Scientist: The starting design is a nanobody against the RNase P modulator RnpM from Pseudoramibacter alactolyticus, numbered sequentially along each chain.

Target: MMKKIPMRTCIACKEKQPKKDLIRIVYNETEGLTYDLTGKKNGRGAYICQNLQCLDKLKKETIQSALKQSIGNEAFDQLIVALRKEIQPM

Starting nanobody: QVQLVESGGGLVRTGGSLRLSCAASGSGSSIDVTKWYRQAPGLQREWIATITGLGRTYYASSVEGRFTGSRENEETVYLYLNNLEPEDTAVYYCEVWIFSTVRDYWGQGTQVTVSS

Backbone model:
Amino acid sequence: MMKKIPMRTCIACKEKQPKKDLIRIVYNETEGLTYDLTGKKNGRGAYICQNLQCLDKLKKETIQSALKQSIGNEAFDQLIVALRKEIQPM
Amino acid sequence: QVQLVESGGGLVRTGGSLRLSCAASGSGSSIDVTKWYRQAPGLQREWIATITGLGRTYYASSVEGRFTGSRENEETVYLYLNNLEPEDTAVYYCEVWIFSTVRDYWGQGTQVTVSS
């Protein structure tokens, strides 16, 4: 019997993907808006595909809705920079 | 305050191997993205490898197949240098991105010398 593979919806393209193929975005009081590579960070999670097409579509309001948390422009911009560094080679 | 230290350089013969280490210390020093560069005397600094927190690795064509990067833990990244050639002689630098501080950090470099 095969175990069920956890699936999540990308908040940018709205397609379901295996959770392991997505980047988890969280907000918590300790770190603010961040991404979570281990699945261990506290907070509600939102997920995005690991590609530039989805990253370029991502808007602050989409993250705010998914996390139920007000997000500042600077925090959003910093997250986008960080995610781009994770996806691009240089 | 975050401090970054490269280590593992040294003198090896052609065909030899070394393991370079890039280690961050200090509060909040979880490395997200590491890039490796090298600079030979009289030449411009050359990007050679990227190791991301997502587990992606990228290499310059000059080192692909010979060099391998890996993330040991949140504070340490390795670069394995195999089948070294005299042309690999250079000072090797790591640059790390740490999201918790929203900054890039550079080490002071570690010398690799490959003799014939």

How does it sit?

Colleague: The structures and the effects on binding are all computed, with nothing measured. CDR3 lies against the target's helix at Gln78 to Lys85 and its strand at Thr34 and Tyr35. CDR1 also reaches that tyrosine, while CDR2 covers the target's Glu86 to Pro89. The binder's framework Trp47 meets the target's Met90.

Scientist: The first mutant has phenylalanine in place of Asp32 and lysine in place of Tyr58. The aspartate hydrogen-bonds to the target's Tyr35, near Glu86; the tyrosine touches its Pro89 and bonds to the Ile87 backbone. What happens?

Colleague: It is predicted to bind much more tightly and becomes the parent. Phe32 rests against the target's Tyr35 and Leu37, while Lys58 makes no lasting contact. Trading a repelling charge for a hydrophobic ring probably helps, though neither swap is isolated.

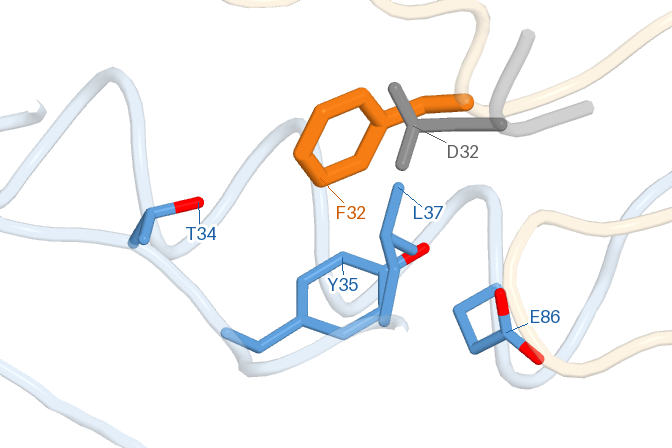
Phenylalanine in place of Asp32 near the target's Tyr35, Leu37 and Glu86, with the old side chain gray, the new one orange and target residues blue. These views use one predicted model apiece and draw its polar contacts as dashes; some don't hold up in repeat predictions, and the text doesn't count them.

Scientist: What about threonine in place of Ile31, which grazes the target's Leu37, with histidine in place of Thr52, which bonds to its Glu86 and touches Pro89?

Colleague: That pair is predicted to be very damaging. Thr31 still only grazes the target. His52 bonds to the backbone of the target's Glu86 and loses Pro89. The ring may fit poorly there, but either swap could be responsible.

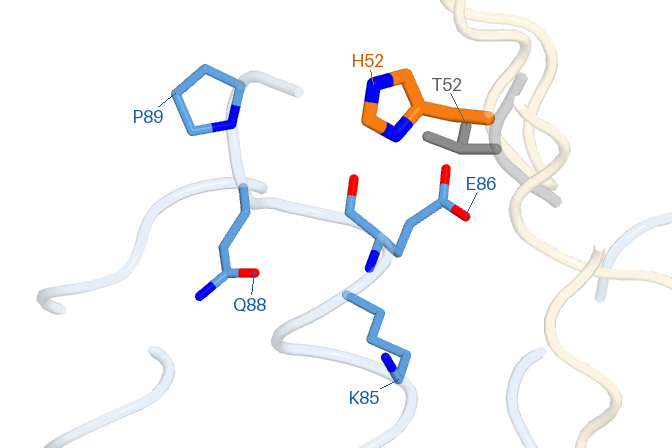
Histidine in place of Thr52, beside the target's Glu86 and Pro89.

Scientist: In CDR2, Thr50 touches the target's Pro89, and the Gly53 backbone bonds to its Glu86. Suppose they become alanine and proline, respectively?

Colleague: Binding is predicted to be far weaker, and the complex cannot be placed reliably. Proline lacks a backbone amide hydrogen and restricts the loop, so it is a plausible culprit, although alanine may contribute.

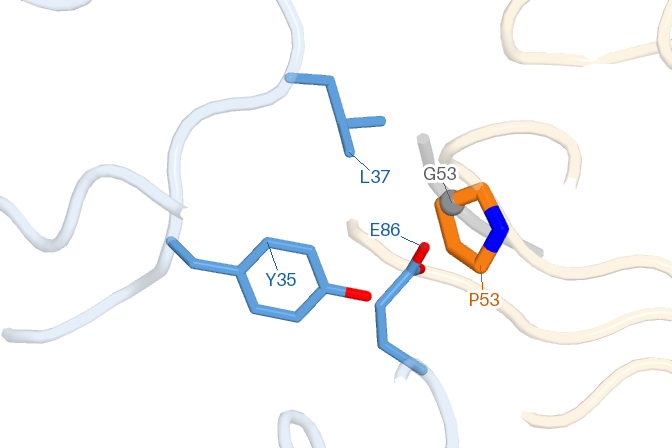
Proline in place of Gly53, with the target's Tyr35, Leu37 and Glu86.

Scientist: And tryptophan in place of Phe32, against the target's Tyr35 and Leu37?

Colleague: The swap is predicted to be damaging. Trp32 keeps both contacts and adds a hydrogen bond to that tyrosine, but the binder's framework Glu74 loses the target's Leu37. The larger ring may crowd the site.

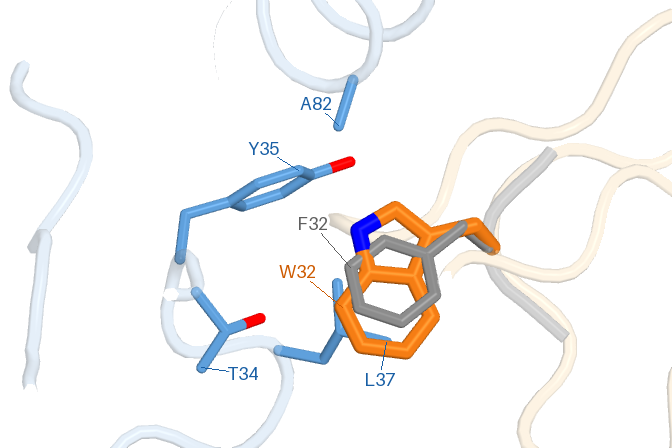
Tryptophan in place of Phe32, near the target's Tyr35 and Leu37.

Scientist: In CDR3, Phe99 touches the target's Leu33, Thr34, Gln78 and Ala82. How does leucine do in its place?

Colleague: It is predicted to be advantageous, giving a new parent. Leu99 meets the target's Tyr35 and Leu37, and the binder's Phe32 gains the target's Ala82 and Lys85. A smaller hydrophobic side chain may settle more easily between strand and helix.

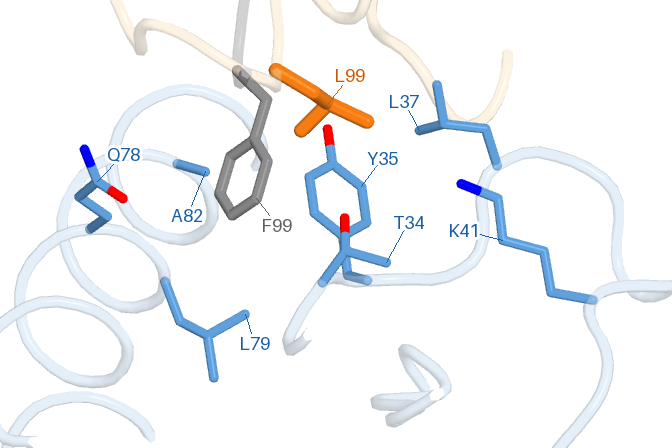
Leucine in place of Phe99, among the target's Thr34, Tyr35, Leu37, Gln78 and Ala82.

Scientist: Next is alanine in place of the binder's Thr34, which has no stable target contact, and leucine in place of Thr50, beside the target's Pro89.

Colleague: This mutant is predicted to bind more tightly, so both swaps carry forward. Ala34 stays off the target, while Leu50 spans its Pro89 and Met90. The binder's Trp97 also gains the target's Val81 and Ala82. Better hydrophobic coverage is a likely reason, though an indirect effect of alanine is possible.

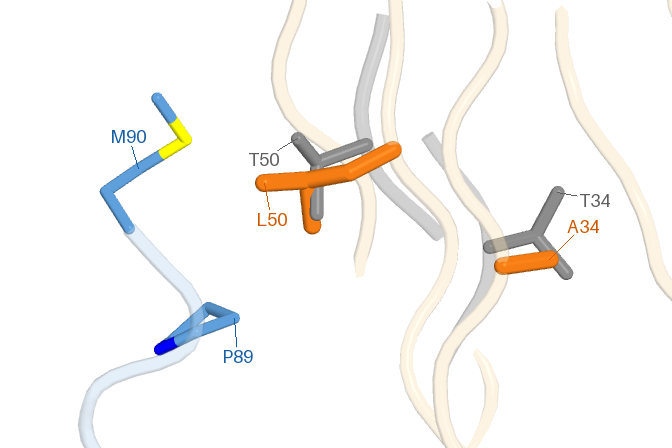
Leucine in place of Thr50 and alanine in place of the binder's Thr34, with the target's Pro89 and Met90.

Scientist: How about serine in place of Ile31, at the edge of the target's Leu37, and tyrosine in place of Val102, against its Gln78?

Colleague: Much weaker binding is predicted. Ser31 gains the target's Tyr35 and Leu37, and Tyr102 adds the target's Glu74. However, the binder's Phe32 loses its hold on Tyr35 and Leu37, and Thr52 its bond to the target's Glu86. The new contacts seem to displace more useful ones.

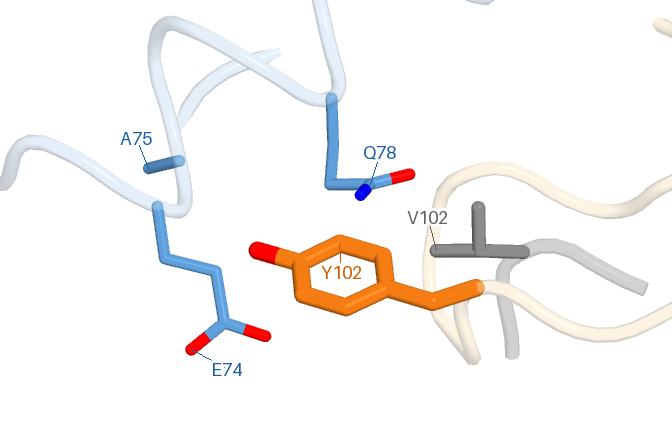
Tyrosine in place of Val102, near the target's Glu74 and Gln78.

Scientist: What if valine takes the place of Phe32 at the target's Tyr35 and Leu37?

Colleague: That is predicted to bind more weakly. Val32 touches the target's Tyr35 and Lys85 but misses Leu37, and the binder's Arg56 loses a salt bridge to the target's Glu86. Valine looks too short, where tryptophan looks too bulky.

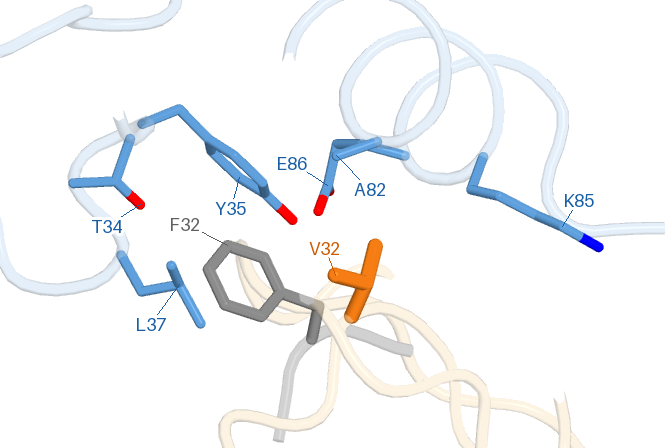
Valine in place of Phe32, with the target's Tyr35, Leu37 and Lys85.

Scientist: In the parent, Arg56 makes that salt bridge and also bonds to the backbone of the target's Glu86. What does glutamine do in its place?

Colleague: On its own, it is predicted to be severely damaging. Gln56 bonds to the target's Gln50 instead, and the binder's Phe32 slips off the target's Leu37. Glutamine can hydrogen-bond but is neutral, so pairing with the glutamate's charge probably matters.

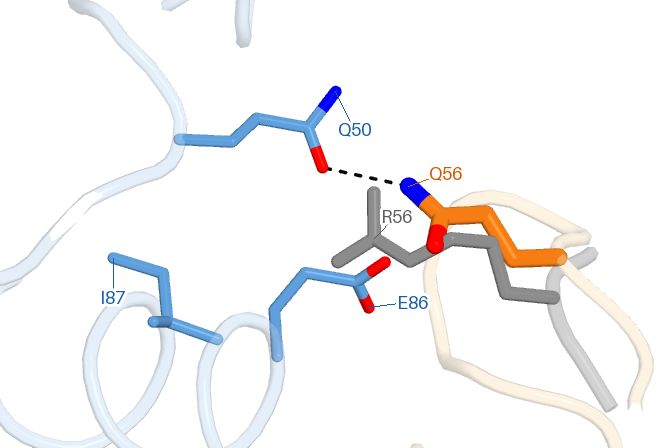
Glutamine in place of Arg56, near the target's Gln50 and Glu86.

Scientist: Now take methionine in place of Ile31, which brushes the target's Leu37, and arginine in place of Gly53, whose backbone bonds to its Glu86.

Colleague: The mutant is predicted to bind far more weakly. Met31 has no lasting contact. Arg53 keeps the backbone bond and reaches the target's Tyr35 and Leu37, but nears its positive Lys41, while the binder's Phe32 loses Leu37. Repulsion and crowding are plausible, though arginine is not isolated.

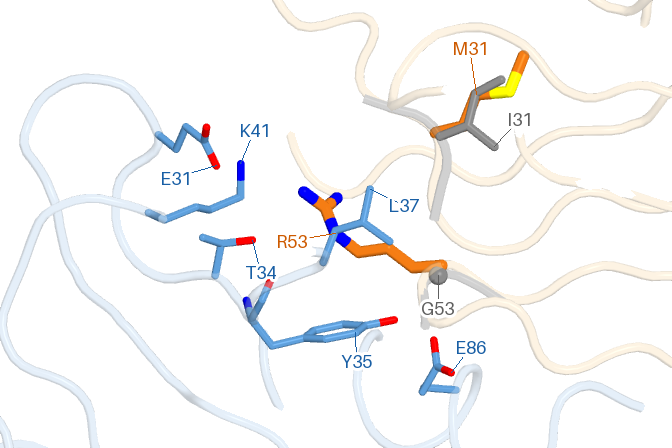
Arginine in place of Gly53 and methionine in place of Ile31, with the target's Tyr35, Leu37, Lys41 and Glu86.

Scientist: And valine in place of Leu50, over the target's Pro89 and Met90?

Colleague: It is predicted to be tolerated, with about the same binding, and the parent stays. Val50 keeps both contacts, suggesting that either branched hydrophobic residue serves.

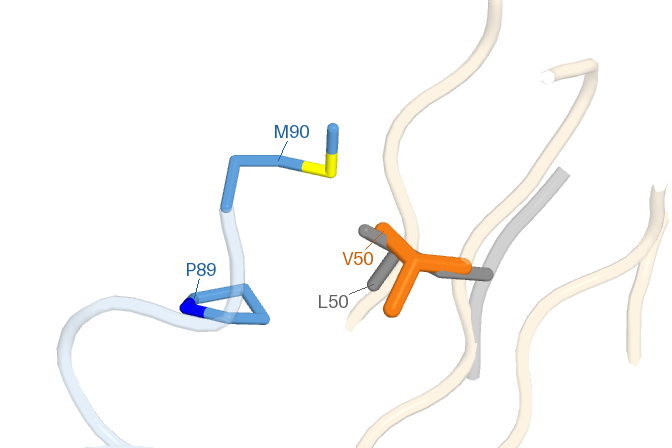
Valine in place of Leu50, beside the target's Pro89 and Met90.

Scientist: What of phenylalanine in place of Ile31, just touching the target's Leu37, with leucine in place of Val102, against its Gln78?

Colleague: Together they are predicted to be highly damaging. Both positions keep their contacts, which leaves the result locally unexplained. Elsewhere, the binder's Arg56 loses its salt bridge and Leu54 leaves the target's Tyr35, hinting at a shifted pose.

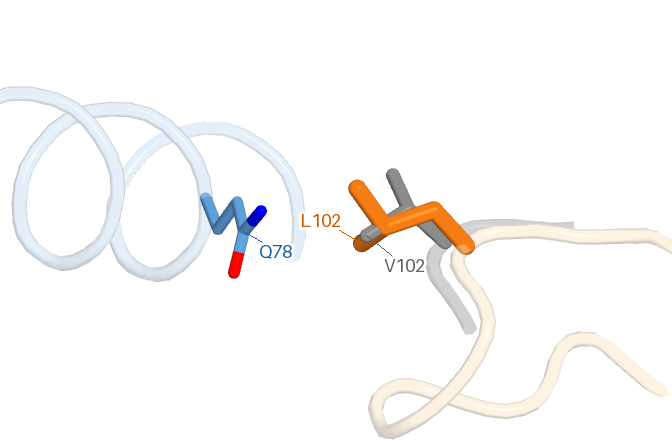
Leucine in place of Val102, next to the target's Gln78.

Scientist: Suppose threonine returns in place of Leu50, at the target's Pro89 and Met90, and phenylalanine in place of Leu99, now at its Thr34, Gln78 and Ala82?

Colleague: Weaker binding is predicted. Thr50 loses the target's Met90, while Phe99 keeps the same partners as leucine. This fits the earlier gains with the two leucines, without dividing the credit.

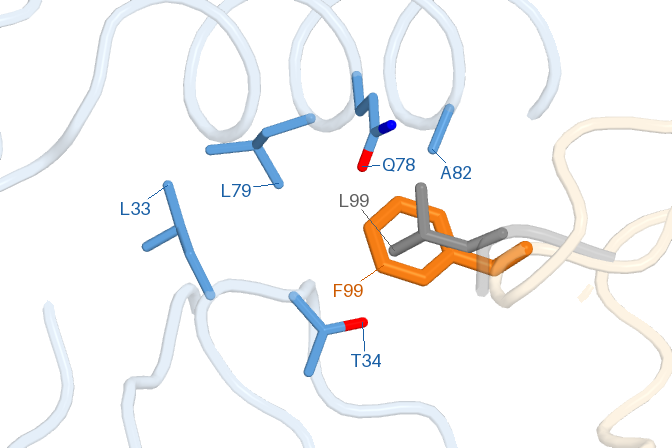
Phenylalanine in place of Leu99, near the target's Thr34, Gln78 and Ala82.

Scientist: Leu54 touches the target's Ile23, Tyr35 and Glu86, and Arg56 pairs with that glutamate. What if glycine replaces both?

Colleague: The mutant is predicted to bind much more weakly, with no dependable binding arrangement. It removes a hydrophobic anchor and a salt bridge together, and probably loosens CDR2 as well.

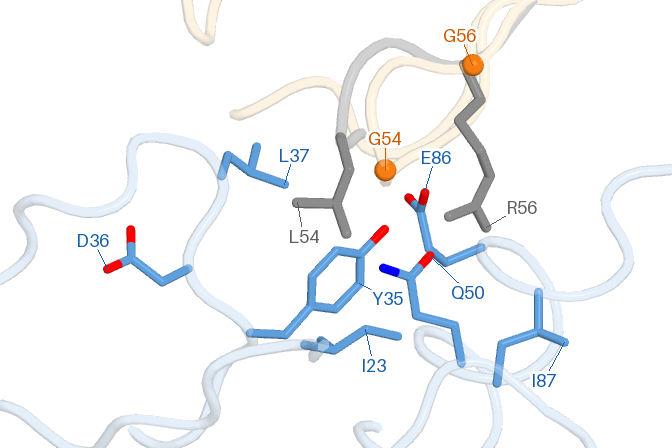
Glycines in place of Leu54 and Arg56, overlaid on the parent's pose near the target's Ile23, Tyr35 and Glu86.

Scientist: How about valine in place of Leu50 again, at the target's Pro89 and Met90, plus tyrosine in place of Trp97, along its Val81, Ala82 and Lys85?

Colleague: The pair is predicted to be tolerated, with little change, so the parent stands. Val50 keeps its contacts, and Tyr97 retains the target's Ala82 and Lys85. Since valine alone is neutral, the smaller ring appears sufficient.

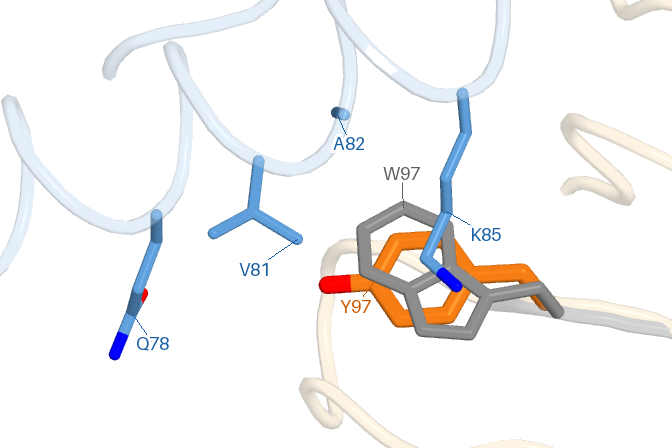
Tyrosine in place of Trp97, with the target's Val81, Ala82 and Lys85.

Scientist: And leucine in place of Phe32, at the target's Tyr35 and Leu37, with glycine in place of Trp97, on its helix?

Colleague: That is predicted to be very damaging. Leu32 keeps both partners, but Gly97 makes no stable contact, and the binder's Leu99 loses the target's Gln78 and Ala82. Uncovering the helix is the likelier cause, though leucine may share the blame.

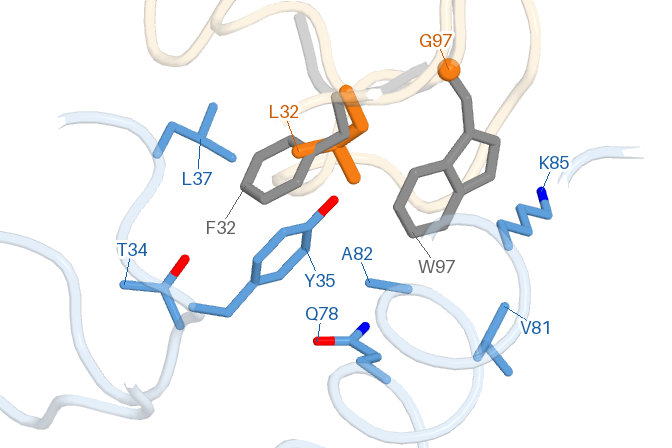
Leucine in place of Phe32 and glycine in place of Trp97, with the target's Tyr35, Leu37, Val81, Ala82 and Lys85.

Scientist: Which design comes out best overall?

Colleague: The one carrying Phe32, Ala34, Leu50, Lys58 and Leu99. It is predicted to bind much more tightly than the start, with a confidently modelled interface.

Final nanobody: QVQLVESGGGLVRTGGSLRLSCAASGSGSSIFVAKWYRQAPGLQREWIALITGLGRTKYASSVEGRFTGSRENEETVYLYLNNLEPEDTAVYYCEVWILSTVRDYWGQGTQVTVSS

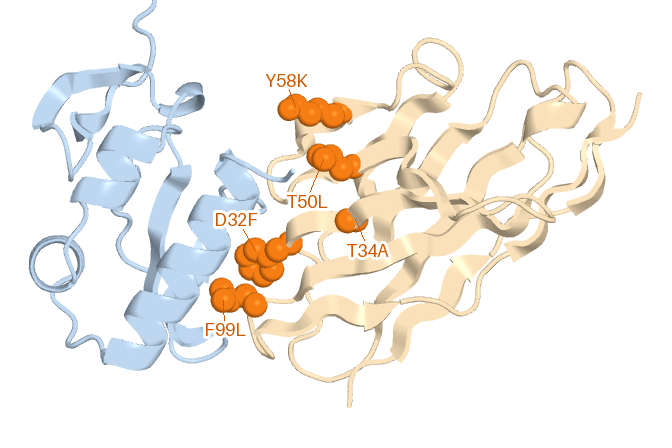
The final complex, with the target pale blue, the binder pale orange and side chains that differ from the start as orange spheres.

Scientist: So what does this target want from a binder?

Colleague: The predictions favor hydrophobic contacts surrounding a polar grip on the target's Glu86. That grip comes from the binder's Arg56, supported by Thr52 and the backbones of Gly53 and Leu54. Phenylalanine at binder position 32 suits the target's Tyr35 and Leu37, and leucine or valine at 50 suits its Pro89 and Met90. Against the target's helix, they favor tryptophan or tyrosine at 97 and leucine over phenylalanine at 99.

They disfavor losing the positive charge at 56 and putting tryptophan or valine at 32. Swaps at 31, 52, 53 and 102, and glycine at 54 or 97, also fare badly, though only in pairs, so those warnings are less certain. Extra contacts are worth little if they dislodge the ones already holding the target.